# Designing a minibinder for a YCII-related domain protein

The target is a bacterial YCII-related domain-containing protein, and the binder is a helical minibinder of 69 residues.

Target sequence: MRFMVIVKASPESENGQMPTAEELTAMGNYNEELVKAGVMLAGDGLYPSSKGARVAFDAKGATTVIDGPFAETKELIAGFWIWELPSLQDAVEWLKKAPFQSGEVEIRQVHGAEAFEDVMTDEQKAQEDRLREQISARSQ

Starting design: SLSPEEADRQIEQGLAALRRAIRNGDRKAALSYAKFLLEAVKEHGSEDQREELFALLRKMMFGMGDPNR

Folding the sequences together gives this model.
């Protein structure tokens, strides 16, 4: 199972506050454990929402661009991982070991290729296979 | 204490070294440069230098190692 692990923003992270050397050390050690165990597939940090934008679509297909920053800080993201683990409970146990002092981290399962097979046509399945193959070839 | 010009050169050299350490997966070197840069950029850094350091440190927080096996 693949999981998106979403580290929520804080007022401090949205204001560009630097991590401390102690936080960098602790997170570095934790990330090494994730890699050593084969848990981490990807991870990166995000800029504050002031560097971001939203595009809203209405029912008629019109678009509106809304520049950051955005208000609901606790709904914003500071960073993320993609993990591979046998279960959500395994992901929870790994996350409990993280050296966070405060804040909140959300874990969501990522859909596999099979998630919509029951409602996909043969043409749609073939398109998905081609796209996945093309993306994989570029990563090599 | 460093002059503004000497501080700017050391910060630019440090940022270049940190970028290389992150690219190479050299976590020990990256942490050493990050510790220096945290102090130097706080005392002497431009806004652009602060923004670059922030981005590099956030990358270190979430997976400067080899995340895909």
């Amino acid at each position: 199972m693949r999981f998106m692990v979403i580290v929520k923003a804080s007022p401090e992270s949205e204001n560009g506050q630097m991590p401390t050397a102690e936080e960098l050390t602790a997170m570095g050690n934790y990330n090494e454990e994730l890699v050593k165990a084969g848990v981490m597939l990807a991870g990166d940090g995000l800029y504050p929402s002031s560097k971001g934008a939203r595009v809203a679509f209405d029912a008629k297909g019109a678009t509106t661009v809304i520049d950051g920053p955005f208000a609901e800080t606790k709904e914003l993201i500071a960073g993320f991982w993609i993990w591979e683990l046998p279960s959500l409970q395994d992901a929870v146990e790994w996350l409990k070991k993280a050296p966070f002092q405060s804040g909140e981290v959300e874990i969501r399962q990522v859909h596999g290729a099979e998630a919509f097979e029951d409602v996909m046509t043969d043409e749609q399945k073939a398109q998905e296979d081609r796209l996945r193959e093309q993306i994989s070839a570029r990563s090599q | 204490s460093l002059s503004p010009e000497e501080a700017d050169r050391q910060i630019e050299q440090g940022l270049a070294a940190l970028r290389r350490a992150i690219r190479n997966g050299d976590r020990k070197a990256a942490l050493s440069y990050a510790k220096f840069l945290l102090e130097a950029v706080k005392e002497h850094g431009s806004e652009d230098q602060r923004e670059e350091l922030f981005a590099l440190l956030r990358k270190m927080m979430f997976g400067m190692g080899d995340p895909n096996r």

All structures and binding outcomes here are computed predictions, with no experimental measurement behind them.

The starting design meets the target through its second and third helices. On helix 2, binder L31, K35 and L38 lie against the target's M18, A21, L24 and T25. On helix 3, binder F54 and L57 cover the target loop around M18, while R58 and F62 face the target's strands. Binder E51 and K59 form salt bridges with target K51 and D44, respectively.

Each variant is built on the template, the best design so far, and compared with it.

## D66L/P67F

What happens when two residues in the binder's tail loop become large and hydrophobic?

Result: Predicted affinity is about the same, and the template stays. Binder D66 only grazes target V35, whereas L66 rests on target M40 and makes a backbone hydrogen bond with G43. Binder P67 has no steady partner, but F67 reaches target A42 and F80. These added contacts bring no clear benefit.

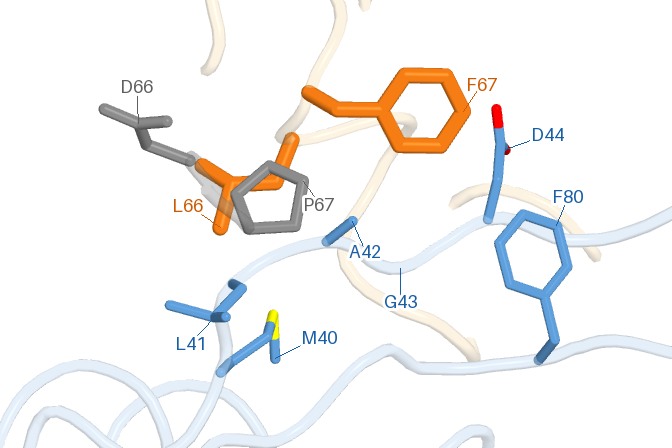
D66L/P67F near target M40, A42, G43 and F80, with the old binder laid onto the new pose, old side chains gray, new ones orange and target residues blue. Throughout, dashed lines are the polar contacts of just the one model drawn; the text follows the consensus of the predictions, so the two can differ.

## R58Q/F62Q

How does glutamine fare at two strand-facing positions of helix 3?

Result: The variant is less likely to bind, by the model. Binder Q58 still touches target G45 but lacks arginine's hydrogen bonds to the backbone of target L46 and A78. Binder Q62 keeps part of the phenylalanine's site, losing target V7, G43 and A78. A polar amide probably suits this largely nonpolar surface poorly, though either edit could be responsible.

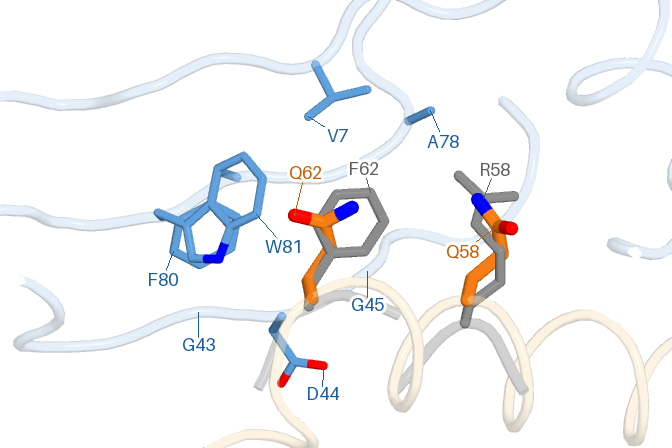
R58Q/F62Q beside target V7, G45, A78 and W81.

## L31K/M60L

What follows from a lysine on helix 2 and a leucine on helix 3?

Result: A predicted loss. Binder K31 gives up leucine's packing on target L24 and T25 for a salt bridge with target E32, which binder R27 stops touching. Binder L60 sits closer to target L24 than methionine does, and its backbone bonds to target N31. An exposed charge pair may be poor compensation for lost hydrophobic cover.

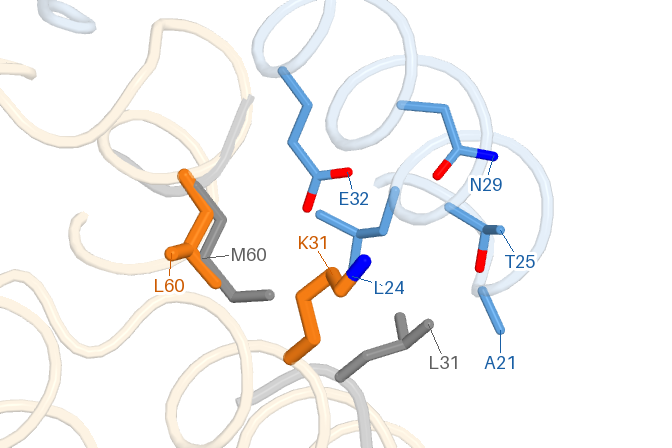
L31K/M60L with target L24, T25 and E32.

## L38Y/A55K

How does the binder respond to larger side chains at 38 on helix 2 and 55 on helix 3?

Result: Predicted affinity falls sharply, and the model cannot place the binder reliably. In the template, binder L38 fits against target M18 and A21, and binder A55 against target Y47. Either spot may lack room for the replacement, but without a trustworthy pose this remains an inference.

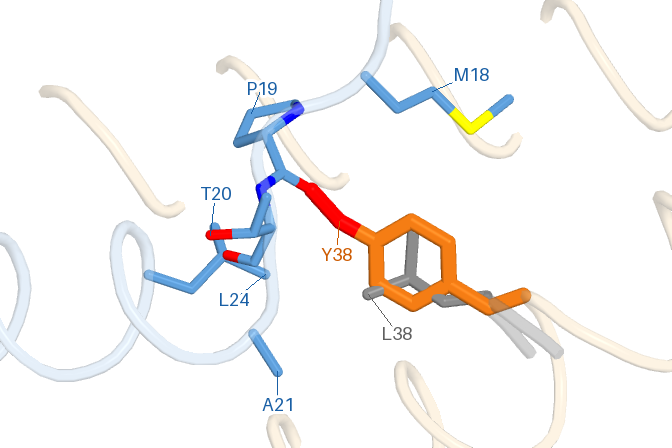
L38Y beside target M18, A21 and L24.

## M60V/G63T

What do branched side chains do near the end of helix 3 and in the loop after it?

Result: The variant comes out behind in the prediction. Binder V60, like methionine, only brushes target L24 and N31. Binder T63 adds a contact with target G43, while binder M61 loses target E23. The contacts explain little, although valine is a weak helix former and glycine may help the chain turn out of the helix.

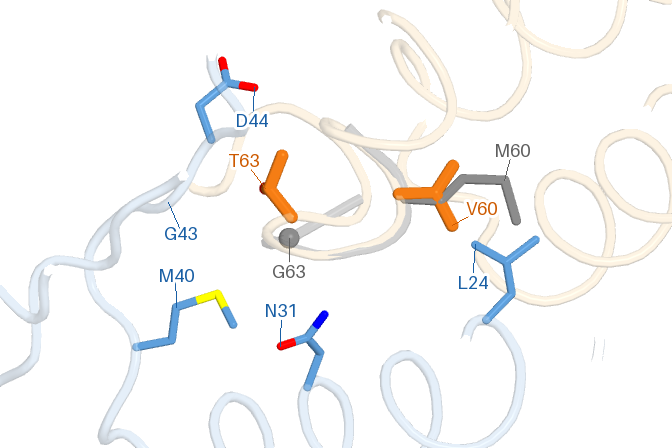
M60V/G63T near target L24, N31, M40 and G43.

## F54Y/F62M

What if helix 3 gains a hydroxyl at 54 and trades its ring at 62 for methionine?

Result: Predicted binding is essentially unchanged, so the template remains. Binder Y54 keeps phenylalanine's contacts, adds target Y47 and hydrogen bonds to the backbone of target S13. Binder M62 covers much of the old site, including target V7 and W81, while binder R58 loses its hydrogen bonds. Gains and losses may cancel, but a flexible hydrophobic chain seems tolerable at 62.

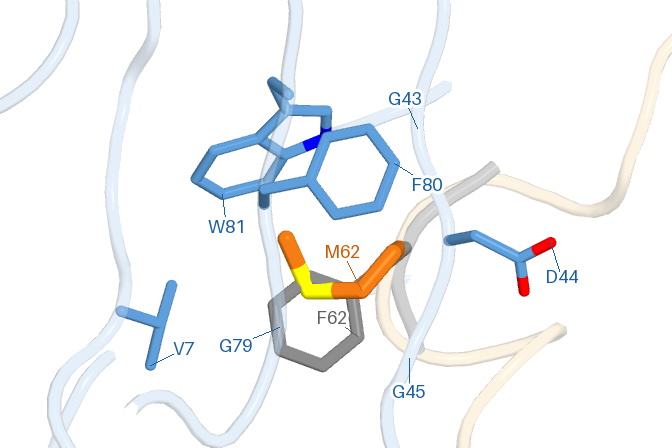
F62M among target V7, G43, D44, G79, F80 and W81.

## R27N/F62S

How do smaller polar residues fare at 27 on helix 2 and 62 on helix 3?

Result: The variant is far less likely to bind, by the model, and has no dependable pose. In the template, binder R27 leans on target E32, while binder F62 spreads across the strands from target V7 to W81. Serine cannot fill that space, making it the likelier cause, though the edits are not separated.

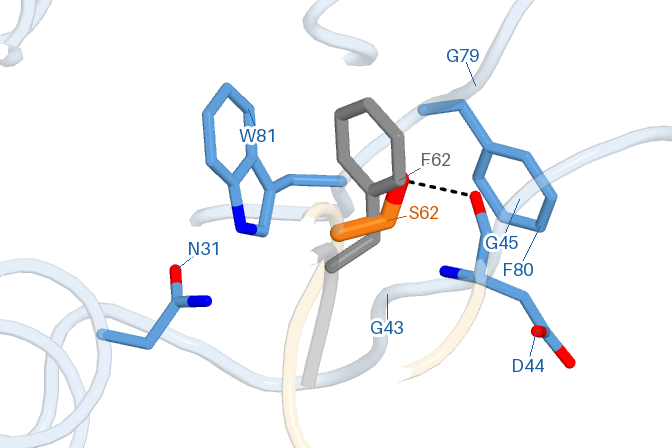
F62S with target G43, D44, G45 and W81.

## L38F/F62H

What about phenylalanine at 38 on helix 2 together with histidine at 62 on helix 3?

Result: A large predicted loss, with the binder's placement left uncertain. Histidine keeps a ring at binder position 62 but brings polar nitrogens to the site by target V7 and W81. Phenylalanine may crowd target M18 and A21, where binder L38 fits. Both aromatic edits at 38 accompany large losses, each with a second edit that could share the blame.

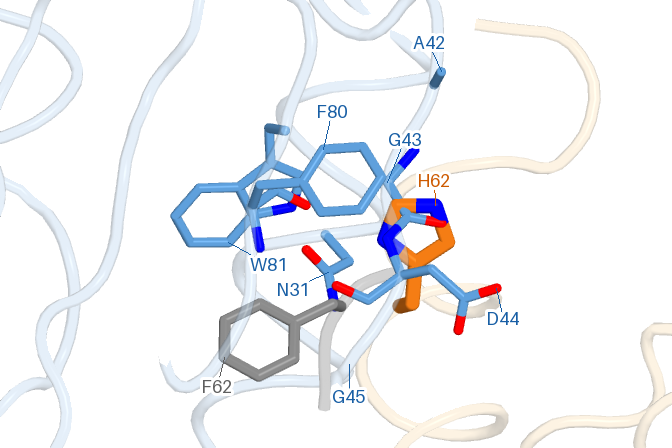
F62H near target G43, G45, F80 and W81, with the variant laid onto the earlier design's pose.

## F54L/R58M

What happens with leucine and methionine on successive turns of helix 3?

Result: Predicted affinity rises, and F54L/R58M becomes the template. Binder L54 keeps target G16, M18 and P48, dropping Q17. Binder M58 gives up arginine's backbone hydrogen bonds, stays on target G45 and A78, and adds P19. A neutral, nonpolar chain may be easier to bury here than a charged one, although the gain belongs to the pair.

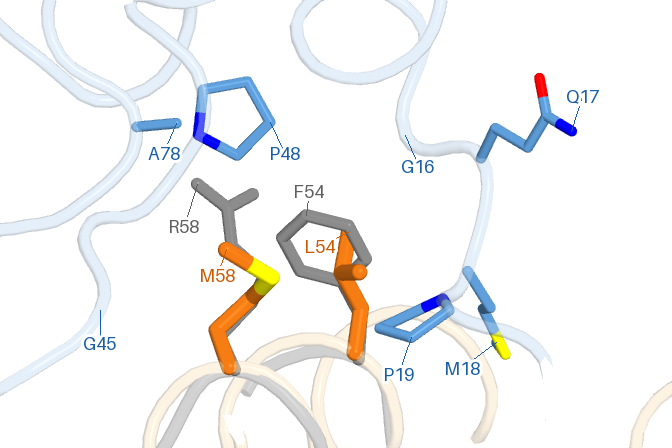
F54L/R58M against target G16, M18, P19, G45, P48 and A78.

## K59Y/M61P

How does helix 3 take a tyrosine at 59 and a proline at 61?

Result: The variant comes out far behind in the prediction, with no convincing bound arrangement. Tyrosine cannot reproduce binder K59's salt bridge with target D44. Proline removes the long side chain with which binder M61 reaches target P19, E23, L24 and M27. It also lacks a backbone amide hydrogen and probably distorts the helix just before binder F62.

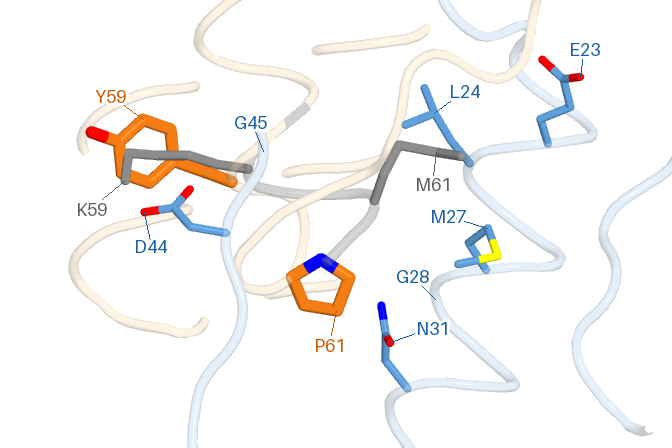
K59Y/M61P near target L24, M27, N31 and D44, with the variant laid onto the earlier design's pose.

## L54M/F62Y

What comes of methionine at 54 and tyrosine at 62, both on helix 3?

Result: Predicted affinity falls. Binder M54 loses leucine's contact with target P48. Binder Y62 reaches target M27 and F100 and gains a backbone hydrogen bond to W81, but leaves G43 and F80. Burying its hydroxyl may cost more than the new contacts return, or the edit at 54 may be responsible.

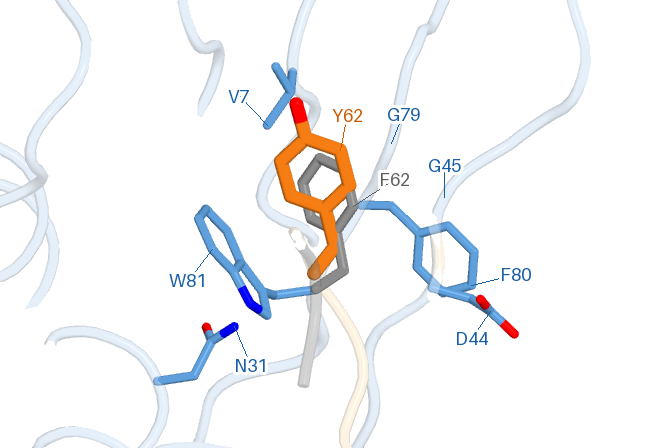
F62Y among target V7, D44, G45, F80 and W81.

## R27N/M58K

What if asparagine goes to 27 on helix 2 and lysine to 58 on helix 3?

Result: A predicted loss. Binder position 27 only skims target E32 with either residue. Binder K58 hydrogen bonds to the backbone of target L46 but loses methionine's packing on P19 and A78, again suggesting that nonpolar cover suits this spot. R27N keeps a pose here, which points toward F62S as the main cause of the earlier collapse.

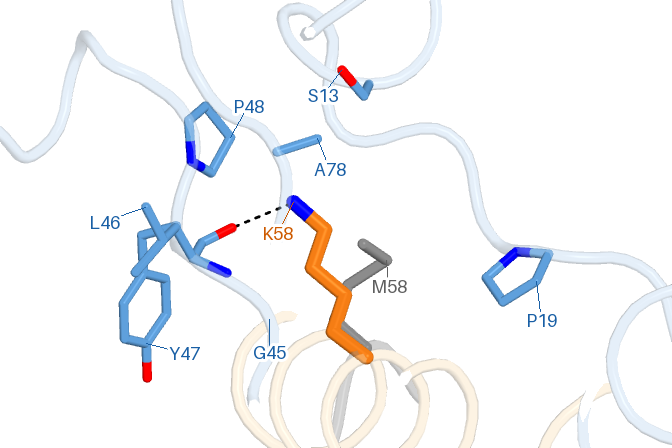
M58K beside target P19, G45, L46 and A78.

## L57V/P67L

How do valine at 57 on helix 3 and leucine at 67 in the tail compare?

Result: The variant is about level in the prediction and is not carried forward. Binder V57 keeps target P19 and L24 but no longer reaches M18. Binder L67 settles on target A42, where proline makes only glancing contacts nearby. As with D66L/P67F, extra packing by the tail brings no evident gain.

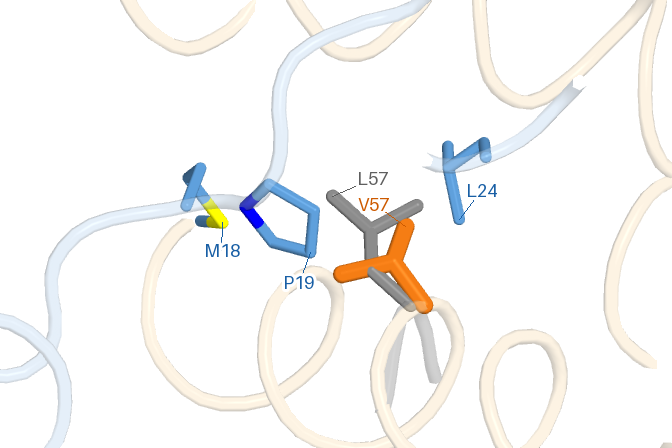
L57V with target M18, P19 and L24.

## L57A/P67A

What does alanine do at those same two binder positions?

Result: The variant is more likely to bind, by the model, and L57A/P67A joins F54L/R58M in the template. Binder A57 holds target P19 and L24 while letting go of M18, and A67 has no lasting target contact. Binder R50 gains a hydrogen bond to the backbone of target G16, but it does so with L57V/P67L too, so the contacts do not explain the gain. Alanine's strong preference for helices may contribute.

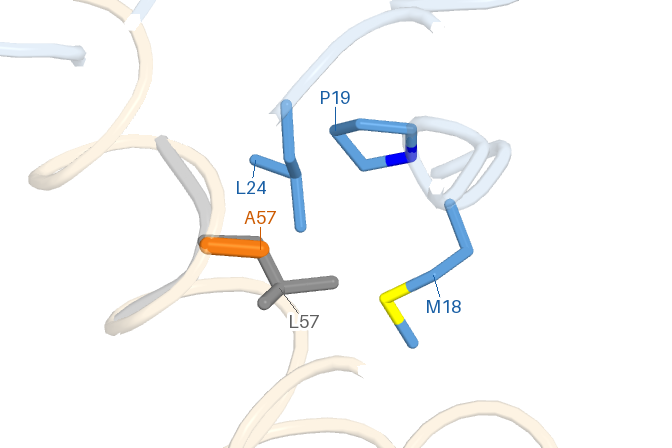
L57A with target M18, P19 and L24.

## S32A/G63S

What follows from alanine at 32 on helix 2 and serine at 63 in the loop?

Result: The variant drops behind in the prediction. Binder position 32 has no steady target contact either way, and S63, like glycine, only grazes the target. However, binder G65 loses its backbone hydrogen bond with target G43, and binder F62 loses target F80. Both variants replacing G63 fare worse, suggesting that its flexibility helps.

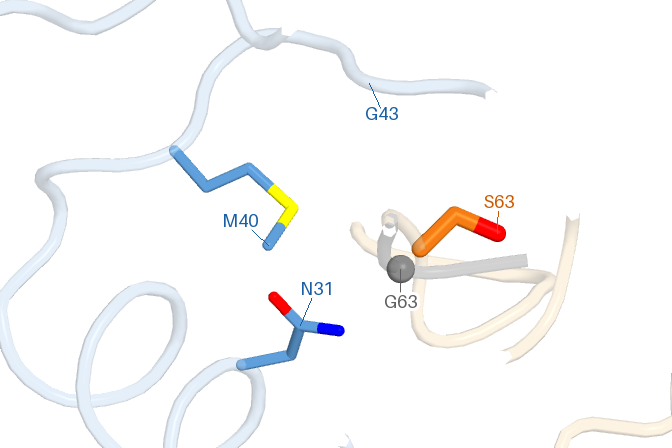
G63S near target N31, M40 and G43.

## E51Y/L54M

How does helix 3 fare with tyrosine at 51 and methionine at 54?

Result: Predicted affinity goes down. Binder Y51 lies against target Y47 and K51 but forfeits glutamate's salt bridge with that lysine. Binder M54 adds target P48, while binder R50 loses its bond to target G16. The missing charge pair is a plausible cause, although L54M also appears in an earlier loss.

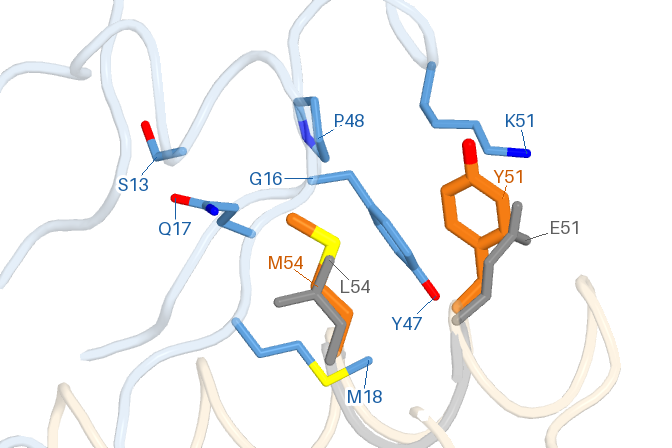
E51Y/L54M beside target G16, M18, Y47, P48 and K51.

## The final design

The best design carries F54L/L57A/R58M/P67A. It comes out far ahead of the start in the prediction, and its modelled interface is confident.

Final sequence: SLSPEEADRQIEQGLAALRRAIRNGDRKAALSYAKFLLEAVKEHGSEDQREELLALAMKMMFGMGDANR

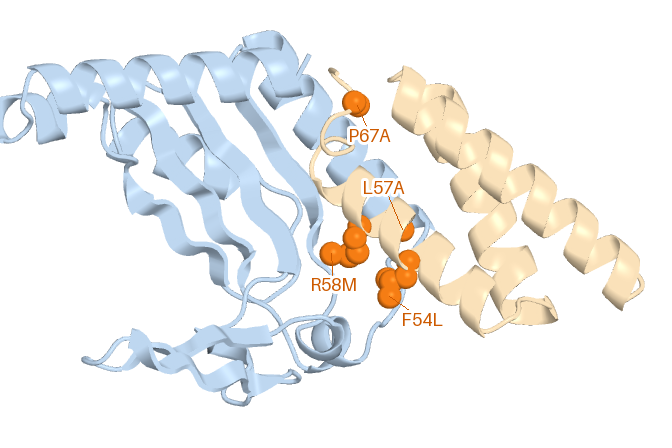
The whole final complex, with the target pale blue, the binder pale orange and the side chains that differ from the start as orange spheres.

## What this target wants from a binder

Every variant changes two positions, so preferences at single sites are inferences.

The predictions favor a hydrophobic core at the end of helix 3. Binder F62 covers the target's strands around V7, G43 to G45 and G79 to W81, with methionine apparently tolerated. Binder M61 lies against the target helix at L24 and M27. The target's stretch from G16 to T25 suits aliphatic side chains: leucine at binder 31, 38, 53 and 54, alanine at 57 and methionine at 58. Binder A55 fits against target Y47.

Around this core, the predictions favor keeping the salt bridges from binder E51 to target K51 and from binder K59 to target D44. Backbone hydrogen bonds complete the site, including binder R50's side chain to target G16 and binder G65 to target G43.

They disfavor polar side chains at binder 62, lysine or glutamine at 58, aromatic rings at 38, lysine at 31 or 55, proline at 61 and replacing G63. Bulkier hydrophobic residues in the tail add contacts without a predicted gain.